A nanobody against a PqqD family peptide chaperone

The starting design is a nanobody that sits with its CDR3 loop along the strands and helices of its target, an HPr-rel-A system PqqD family peptide chaperone from a Planctomycetota bacterium. Every structure here is modelled, and every effect on binding is a computational judgement of the interface rather than a measurement.

Target sequence: MQSLKKRSDLLVEEIEDEVVIYDPRTHRVHHLNPMASIIWELFDVSVSPQEIVKEIVEALKTDSSTVEKDVQETLKHLQERGLLE

Starting nanobody sequence: QVQLQESGGGLVQAGGSLRLSCAVSGSIGGIRITDWYRQAPGKQRELVASLTSGGSTNYADSVKGRFTITRDNAKNTVYLQMNSLKPEDTAVYYCHALIPDPRTPLFGEYYWGQGTQVTVSS

Here is the predicted structure of the unmutated complex.
């Protein structure tokens, strides 16, 4: 069963447009580059990956296929790292 | 597994020099940011020196002009050259690095080393 929701027990900090996530279960500190950070923050206000793509394309006025690839890769890696519930 | 291992610490007379090494092992795509921190007994861990992938450096005022941070990309090793050592430099020194995920530029992780003791006697 796939999760599309951020874990509520994570400690999150933003430094110069890059998100840093401390996972208290594993004691690991994850770093997200600027694009992955934008995607992470849109999880709070968006209900689907397609909506996240749409928001980024409109905001950055960039190629939608490139953004879709980054969104899917970010979600995959967030899930693999156990950061979604 | 990515691991950071410090070495080169020890006991040295005031005015002396030491070179600390931080070897990064594991399957990595490089090192983006490397910092040296130190922690004296009863004190908070403090930043000593920082080096970015672009070669920018930053130093704490207390070590500026005496300490130099460098990196050997071929060996995945970062060095801290410490000259004109003072008893106030006595601390455990830690390597701290941002290591990018080798599979994607979107992600990385921060790692700490276990520390190496530096003791400066008068």
């Amino acid at each position: 069963m796939q999760s599309l929701k951020k874990r509520s027990d994570l400690l999150v900090e933003e430094i110069e447009d890059e998100v840093v996530i401390y996972d208290p279960r594993t004691h690991r500190v994850h770093h997200l580059n600027p694009m992955a950070s934008i995607i992470w923050e849109l999880f709070d206000v968006s209900v689907s990956p397609q909506e996240i793509v749409k928001e980024i394309v409109e905001a950055l006025k960039t190629d939608s296929s490139t953004v879709e690839k980054d969104v899917q890769e970010t979600l995959k890696h967030l899930q693999e790292r156990g950061l979604l519930e | 597994q990515v691991q950071l291992q410090e070495s080169g610490g020890g006991l040295v007379q005031a005015g002396g020099s030491l070179r600390l090494s931080c070897a990064v092992s594991g399957s990595i795509g490089g090192i983006r940011i490397t910092d040296w921190y130190r922690q004296a007994p009863g004190k908070q861990r403090e930043l000593v020196a920082s080096l970015t992938s672009g070669g920018s450096t930053n130093y704490a005022d207390s070590v500026k002009g005496r300490f130099t941070i460098t990196r050997d990309n071929a060996k995945n090793t970062v060095y801290l050259q410490m000259n004109s050592l003072k008893p106030e430099d006595t601390a455990v020194y830690y390597c701290h690095a941002l290591i990018p995920d080798p599979r994607t530029p979107l992600f990385g992780e921060y790692y700490w080393g276990q520390g190496t003791q530096v003791t400066v006697s008068s």

Numbering runs sequentially along each chain and follows no antibody scheme. The binder's Leu106, Gly108 and Tyr110 form backbone hydrogen bonds with the target's Asn33, His31 and Val29, respectively. Between them, binder Phe107 nestles among the target's Leu32, Thr74, His77, Leu78 and Arg81. Salt bridges join binder Asp101 to target Arg81, Arg103 to Glu80, Glu109 to Arg28 and, from CDR1, Arg32 to Glu18. Each variant is made from and compared with the working design, the best so far, which is initially this one.

What does p.Arg103Asn + p.Pro105Lys + p.Leu106Phe do in CDR3? Result: predicted binding is reduced. The binder's Lys105 gains a salt bridge to target Asp70, which Phe106 also touches, but Asn103 gives up the bridge to target Glu80. Binder Thr104 and Tyr110 also lose their hydrogen bonds to target Glu73 and Val29. The losses appear to outweigh the gains.

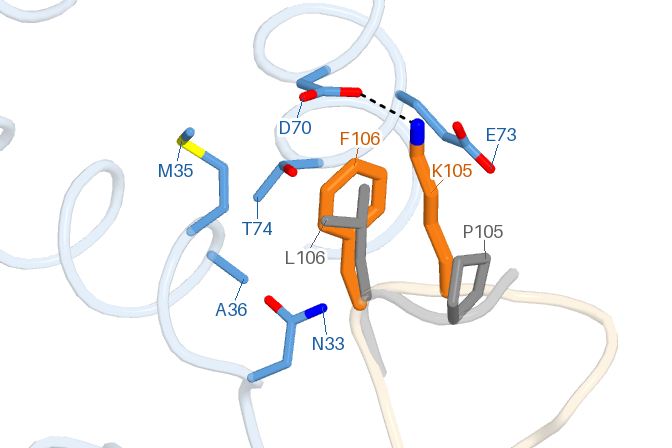
Close-up of p.Leu106Phe + p.Pro105Lys, with old side chains gray, new ones orange and target residues, including Asn33, Asp70 and Glu73, blue. Each close-up shows one of several predicted models, with close polar atoms joined by dashes; the description keeps to bonds found in a majority of the models.

How does p.Pro105Lys fare alone? Result: it is inferior by the score. Lysine keeps proline's backbone hydrogen bond to target Asn33 but forms no salt bridge, and binder Asp101 and Arg103 lose their bridges to target Arg81 and Glu80. Proline's rigid ring may help position those neighbours in this version of the loop.

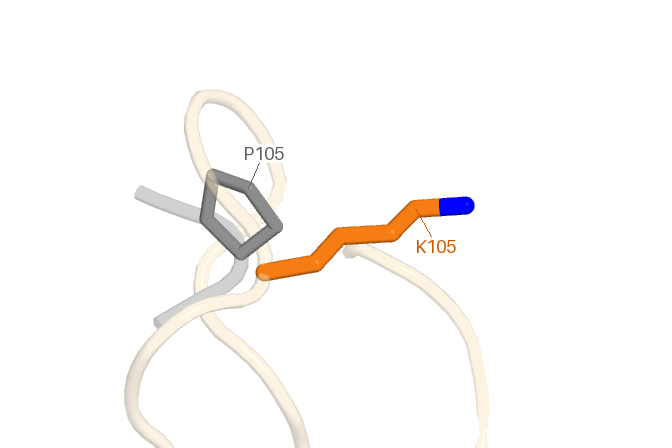
Close-up of p.Pro105Lys, with no target residue near enough to be drawn.

And p.Arg103Asn by itself? Result: it is predicted to be very harmful. The model no longer places the binder reliably. Arginine reaches Glu80 on the target's helix, whereas asparagine is short and neutral, so that attraction probably matters more than relief from the nearby positive charge of target Arg81.

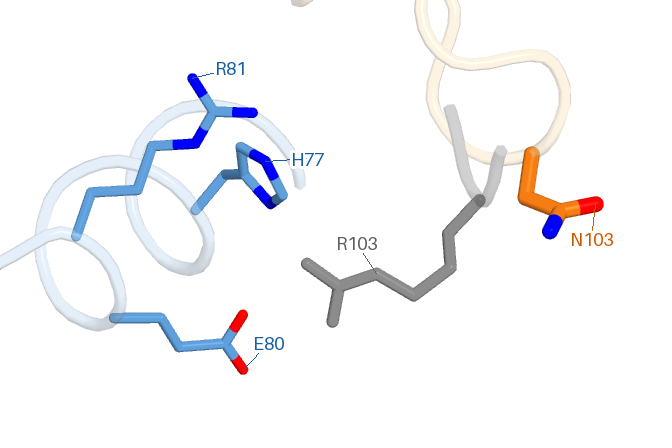
Close-up of p.Arg103Asn with target His77, Glu80 and Arg81.

What about p.Leu106Phe alone? Result: predicted binding is greatly reduced. Leucine lies against the target's Asn33, Met35, Ala36 and Glu73, and with phenylalanine the binding arrangement becomes uncertain. The ring found room in the earlier triple variant, so its fit seems to depend on the surrounding binder residues.

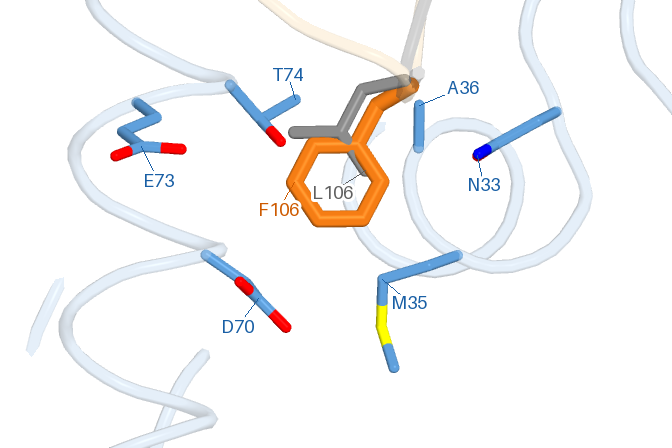
Close-up of p.Leu106Phe with target Asn33, Met35, Ala36 and Glu73.

What follows from p.Arg103Pro? Result: the variant is far inferior by the score, and no dependable complex emerges. Proline cannot replace arginine's salt bridge to target Glu80, and it restricts the backbone too. Losing the charge is a plausible cause shared with the asparagine replacement.

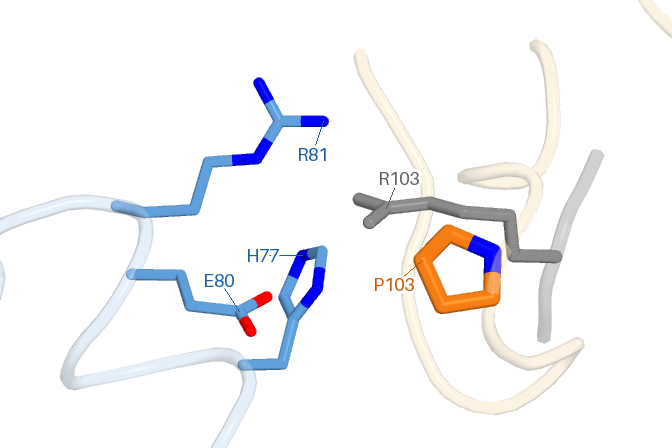
Close-up of p.Arg103Pro with target His77, Glu80 and Arg81.

How does the design respond to p.Leu106Asp? Result: the replacement is predicted to be severely harmful, leaving the binder's placement unresolved. Aspartate removes a nonpolar side chain from beside target Met35 and Ala36 and brings negative charge near target Asp70 and Glu73. Both changes are likely to suit this patch poorly.

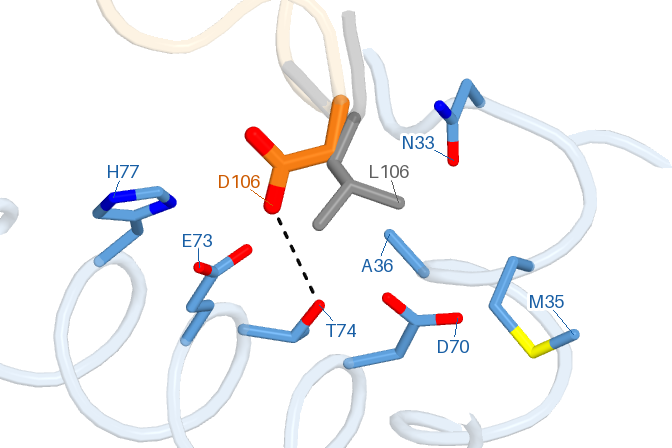
Close-up of p.Leu106Asp with target Met35, Ala36, Asp70 and Glu73.

What happens with p.Asp101His + p.Arg103Asn + p.Phe107Ser? Result: predicted binding is sharply reduced, with no trustworthy docking. The variant removes the charged partners of target Arg81 and Glu80, along with the ring resting on target Leu32 and Leu78. Since p.Arg103Asn is already damaging alone, the cost of the other replacements is unknown.

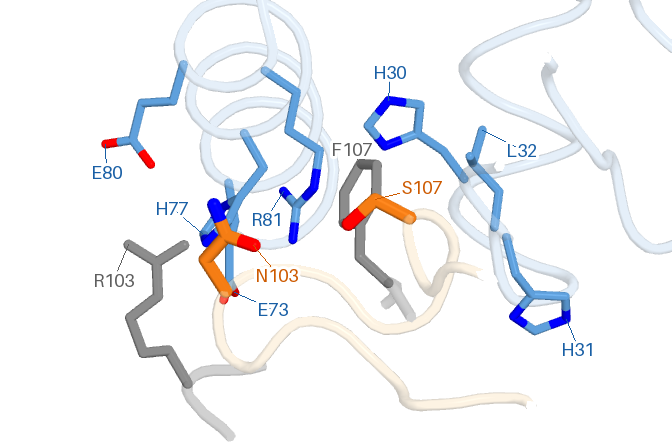
Close-up of p.Phe107Ser + p.Arg103Asn, laid onto the earlier design's pose, with target Leu32, His77, Glu80 and Arg81.

Where does p.Arg32Phe + p.Thr104Ile + p.Phe107Tyr lead? Result: it is much inferior by the score, and the complex is poorly defined. Binder Phe32 cannot form a salt bridge with target Glu18, Ile104 lacks threonine's hydroxyl for target Glu73, and Tyr107 brings a hydroxyl to a largely nonpolar site. Any of these could contribute.

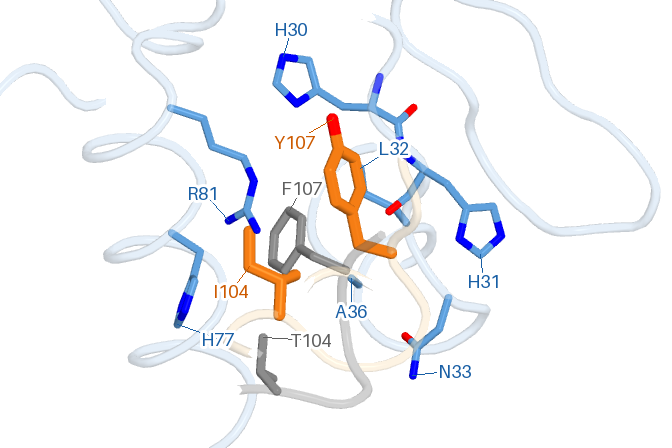
Close-up of p.Phe107Tyr + p.Thr104Ile, laid onto the earlier design's pose, with target His30, Leu32, His77 and Arg81.

What comes of p.Ile33Thr + p.Pro105Lys + p.Leu106Phe, spanning CDR1 and CDR3? Result: predicted binding is improved, and this becomes the working design. Binder Lys105 and Phe106 keep the backbone bonds to target Asn33, Phe106 extends leucine's contacts to target Asp70, and Arg103 now also leans on target His77. Binder position 33 has no lasting target contact before or after. Each CDR3 replacement was unfavorable alone, so the benefit seems to depend on the combination, with threonine's share unexplained.

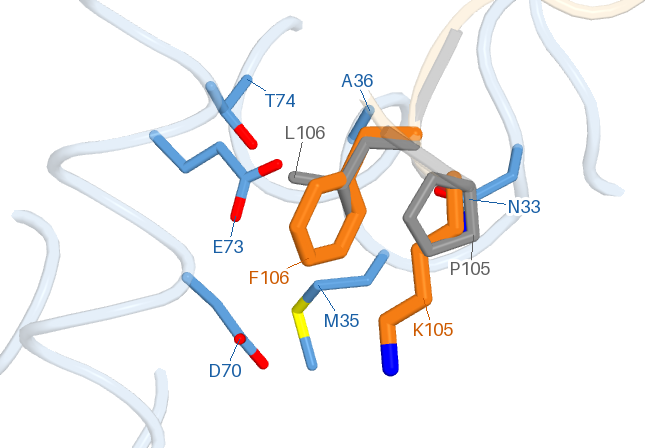
Close-up of p.Leu106Phe + p.Pro105Lys with target Asn33, Met35, Ala36 and Asp70.

On this new background, what does p.Phe106Ser + p.Glu109Leu + p.Tyr110Phe do? Result: the set is predicted to be highly harmful, and the binder finds no convincing position. Ser106 offers little surface to target Met35 and Ala36, while Leu109 removes the glutamate that now bridges target Arg28 and Arg81. Phe110 drops only a hydroxyl, but its effect cannot be separated out.

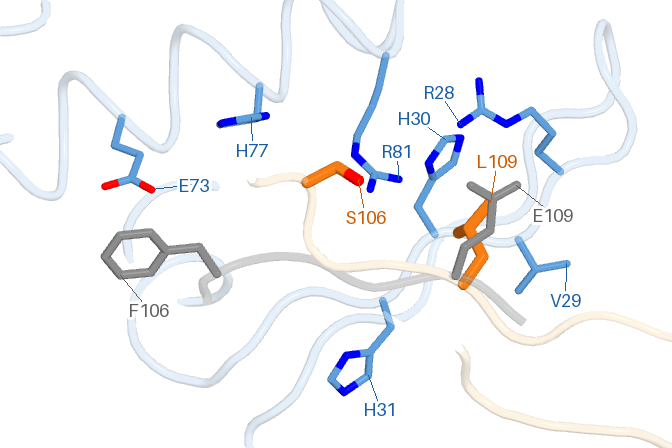
Close-up of p.Phe106Ser + p.Glu109Leu, laid onto the earlier design's pose, with target Arg28, His30, Glu73 and Arg81.

How does p.Arg103Tyr compare? Result: predicted binding is strongly reduced. Arginine both lies along target His77 and pairs with Glu80, while tyrosine holds no stable contact. Bulk alone apparently cannot stand in for a long, flexible, positive side chain.

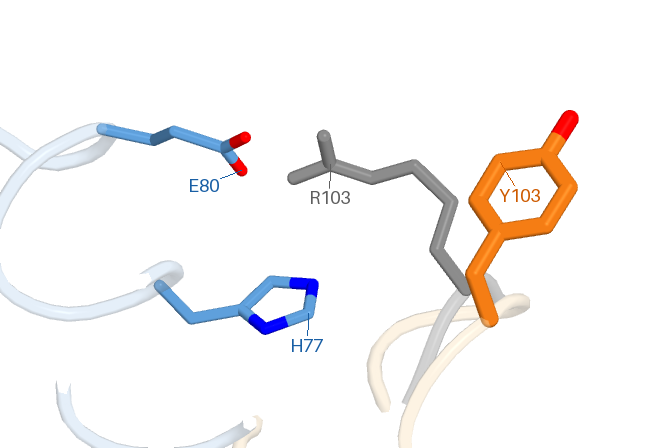
Close-up of p.Arg103Tyr with target His77 and Glu80.

What is the effect of p.Pro100Asp, earlier in CDR3? Result: it is superior by the score and is carried forward into the working design. Neither proline nor aspartate touches the target consistently, and binder Arg32 loses its salt bridge to target Glu18 and a hydrogen bond to His31. The contacts do not explain the gain, although a change in the loop's preferred shape is possible.

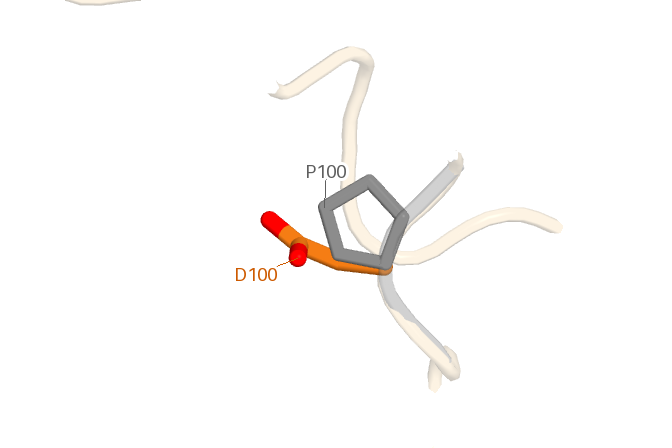
Close-up of p.Pro100Asp, with no target residue within drawing distance.

What does p.Leu98Ile + p.Phe106Tyr + p.Phe107Tyr bring? Result: predicted binding is heavily reduced, and the model cannot settle on a complex. Isoleucine shifts the branching of the side chain that meets target His31, and both of the binder's packed phenylalanine rings gain hydroxyls. Even such conservative changes may crowd a close fit, though none is isolated here.

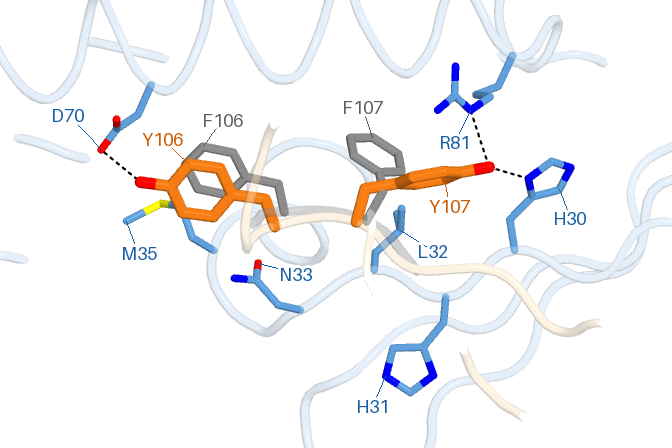
Close-up of p.Phe106Tyr + p.Phe107Tyr with target Leu32, Met35, Asp70 and Arg81.

How does p.Phe107Trp turn out? Result: it is far inferior by the score. Tryptophan adds a hydrogen bond to target His30 and reaches Leu83, but leaves Thr74. Meanwhile binder Arg103 comes off target His77, and Tyr110 comes off Val20. The larger ring may displace the loop, showing that new contacts need not mean a better fit.

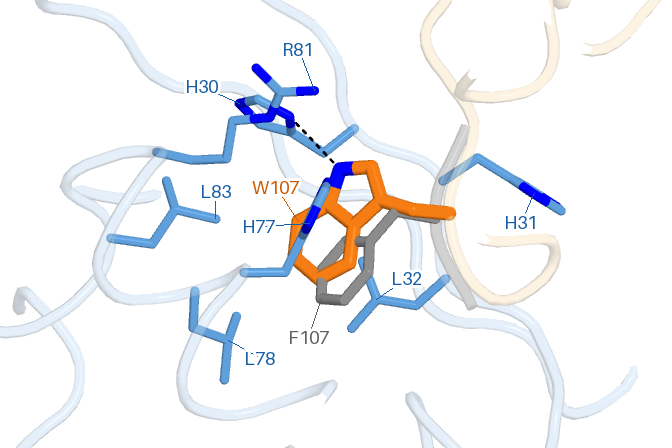
Close-up of p.Phe107Trp with target His30, Leu32, His77, Leu78 and Leu83.

What about p.Gly108Glu? Result: it is predicted to be very harmful, and the binder's position becomes doubtful. Glycine bonds through its backbone to His31 on the target's strand. Glutamate adds bulk there and puts negative charge near target Glu18, either of which could disturb the pairing.

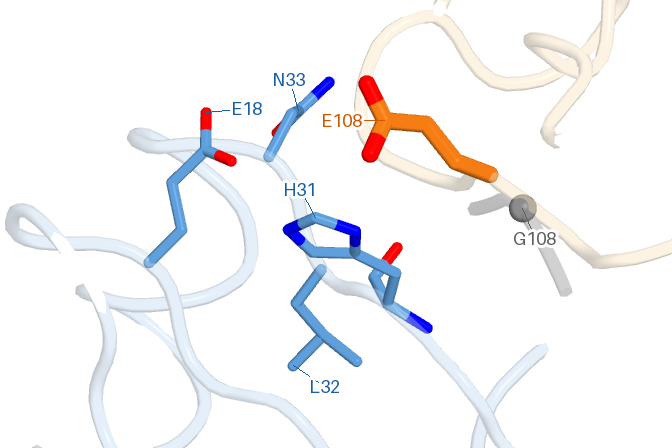
Close-up of p.Gly108Glu with target Glu18, His31 and Asn33.

What happens with p.Arg103Gly + p.Gly108Leu + p.Tyr110Leu? Result: predicted binding is much reduced. Binder Leu108 keeps the backbone bond to target His31, so glycine is not essential for it. However, Gly103 loses target Glu80 and only grazes His77, while Leu110 abandons tyrosine's hold on target Val20, Val29 and His31. Salt bridges from binder Arg32 to target Glu18 and Lys105 to Asp70 appear but do not seem to compensate.

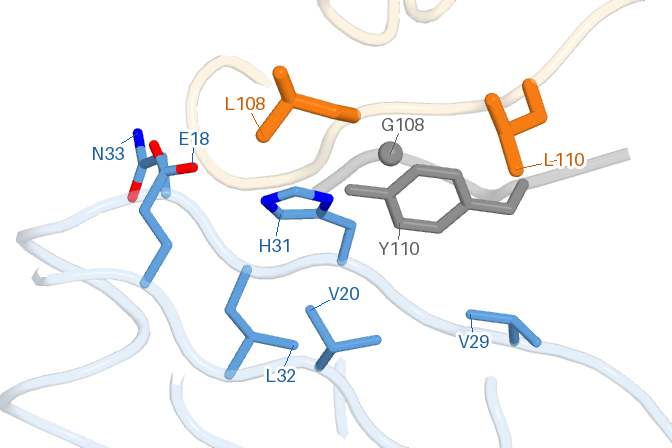
Close-up of p.Gly108Leu + p.Tyr110Leu with target Val20, Val29, His31 and Asn33.

How does p.Asp101Glu + p.Phe107Leu + p.Tyr110Phe fare? Result: by the score it is greatly inferior, with no reliable binding geometry. Glu101 lengthens the partner of target Arg81, Leu107 offers less surface to target Leu32 and Leu78, and Phe110 loses a hydroxyl beside the target's strands. Exact shape may matter as much as chemical class, but the responsible replacement is unclear.

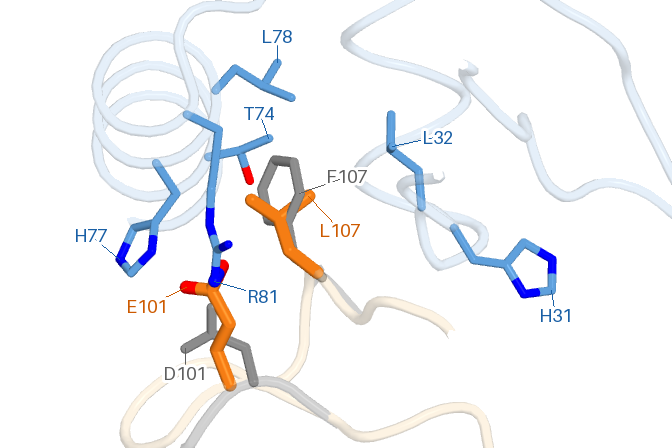
Close-up of p.Phe107Leu + p.Asp101Glu with target Leu32, His77, Leu78 and Arg81.

And p.Arg103Asn + p.Thr104Ser + p.Gly108Ser? Result: the combination is predicted to be harmful. Binder Asn103 trades the salt bridge to target Glu80 for a backbone hydrogen bond with His77. Ser104 still touches target His77 but loses Glu73, while Ser108 preserves the backbone bond to target His31. The lost links to the helix's acidic residues are a likely cause.

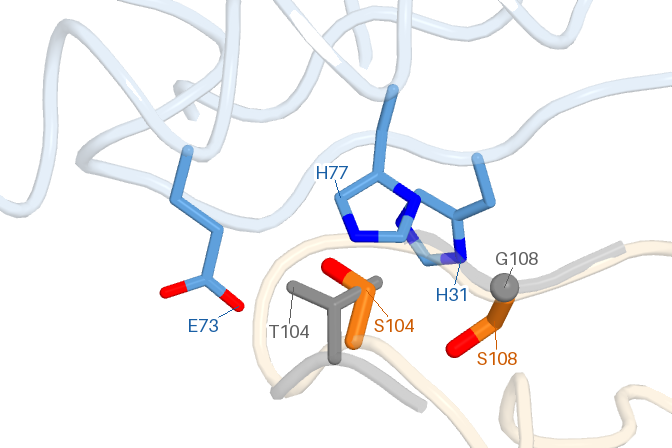
Close-up of p.Gly108Ser + p.Thr104Ser with target His31, Glu73 and His77.

The best design overall carries p.Ile33Thr + p.Pro100Asp + p.Pro105Lys + p.Leu106Phe. Its predicted binding is greatly improved over the start, and its interface is modelled with confidence.

Final nanobody sequence: QVQLQESGGGLVQAGGSLRLSCAVSGSIGGIRTTDWYRQAPGKQRELVASLTSGGSTNYADSVKGRFTITRDNAKNTVYLQMNSLKPEDTAVYYCHALIDDPRTKFFGEYYWGQGTQVTVSS

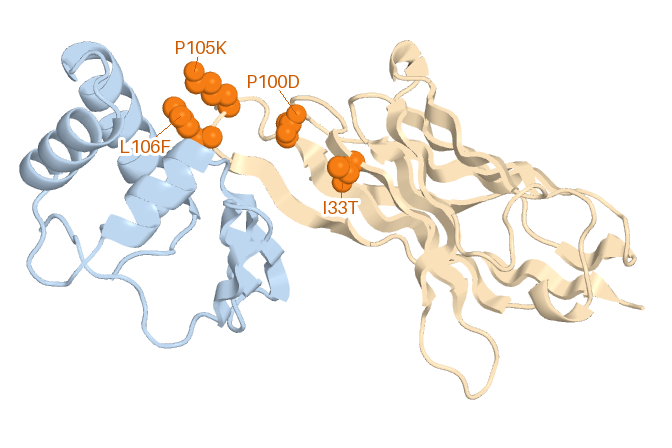
The whole final complex, with the target pale blue, the binder pale orange and side chains that differ from the start as orange spheres.

For this target, the predictions favor a CDR3 whose backbone pairs with target Val29, His31 and Asn33. At binder position 107 they favor phenylalanine against target Leu32 and Leu78, at 108 glycine, and at 110 tyrosine over target Val20 and Val29, with binder Leu98 meeting target His31. Position 106 suits a nonpolar side chain, with phenylalanine favored only in the company of binder Lys105 and Thr33. Aspartate at 100 helps without steady target contact.

Among polar contacts, the predictions most clearly favor binder Arg103 for target Glu80. They also support keeping Asp101 for target Arg81, Thr104 for Glu73, and Glu109 for Arg28 and Arg81, although these were changed only in combinations. They argue against removing the positive charge at 103, placing acids at 106 or 108, or enlarging 107 to tryptophan.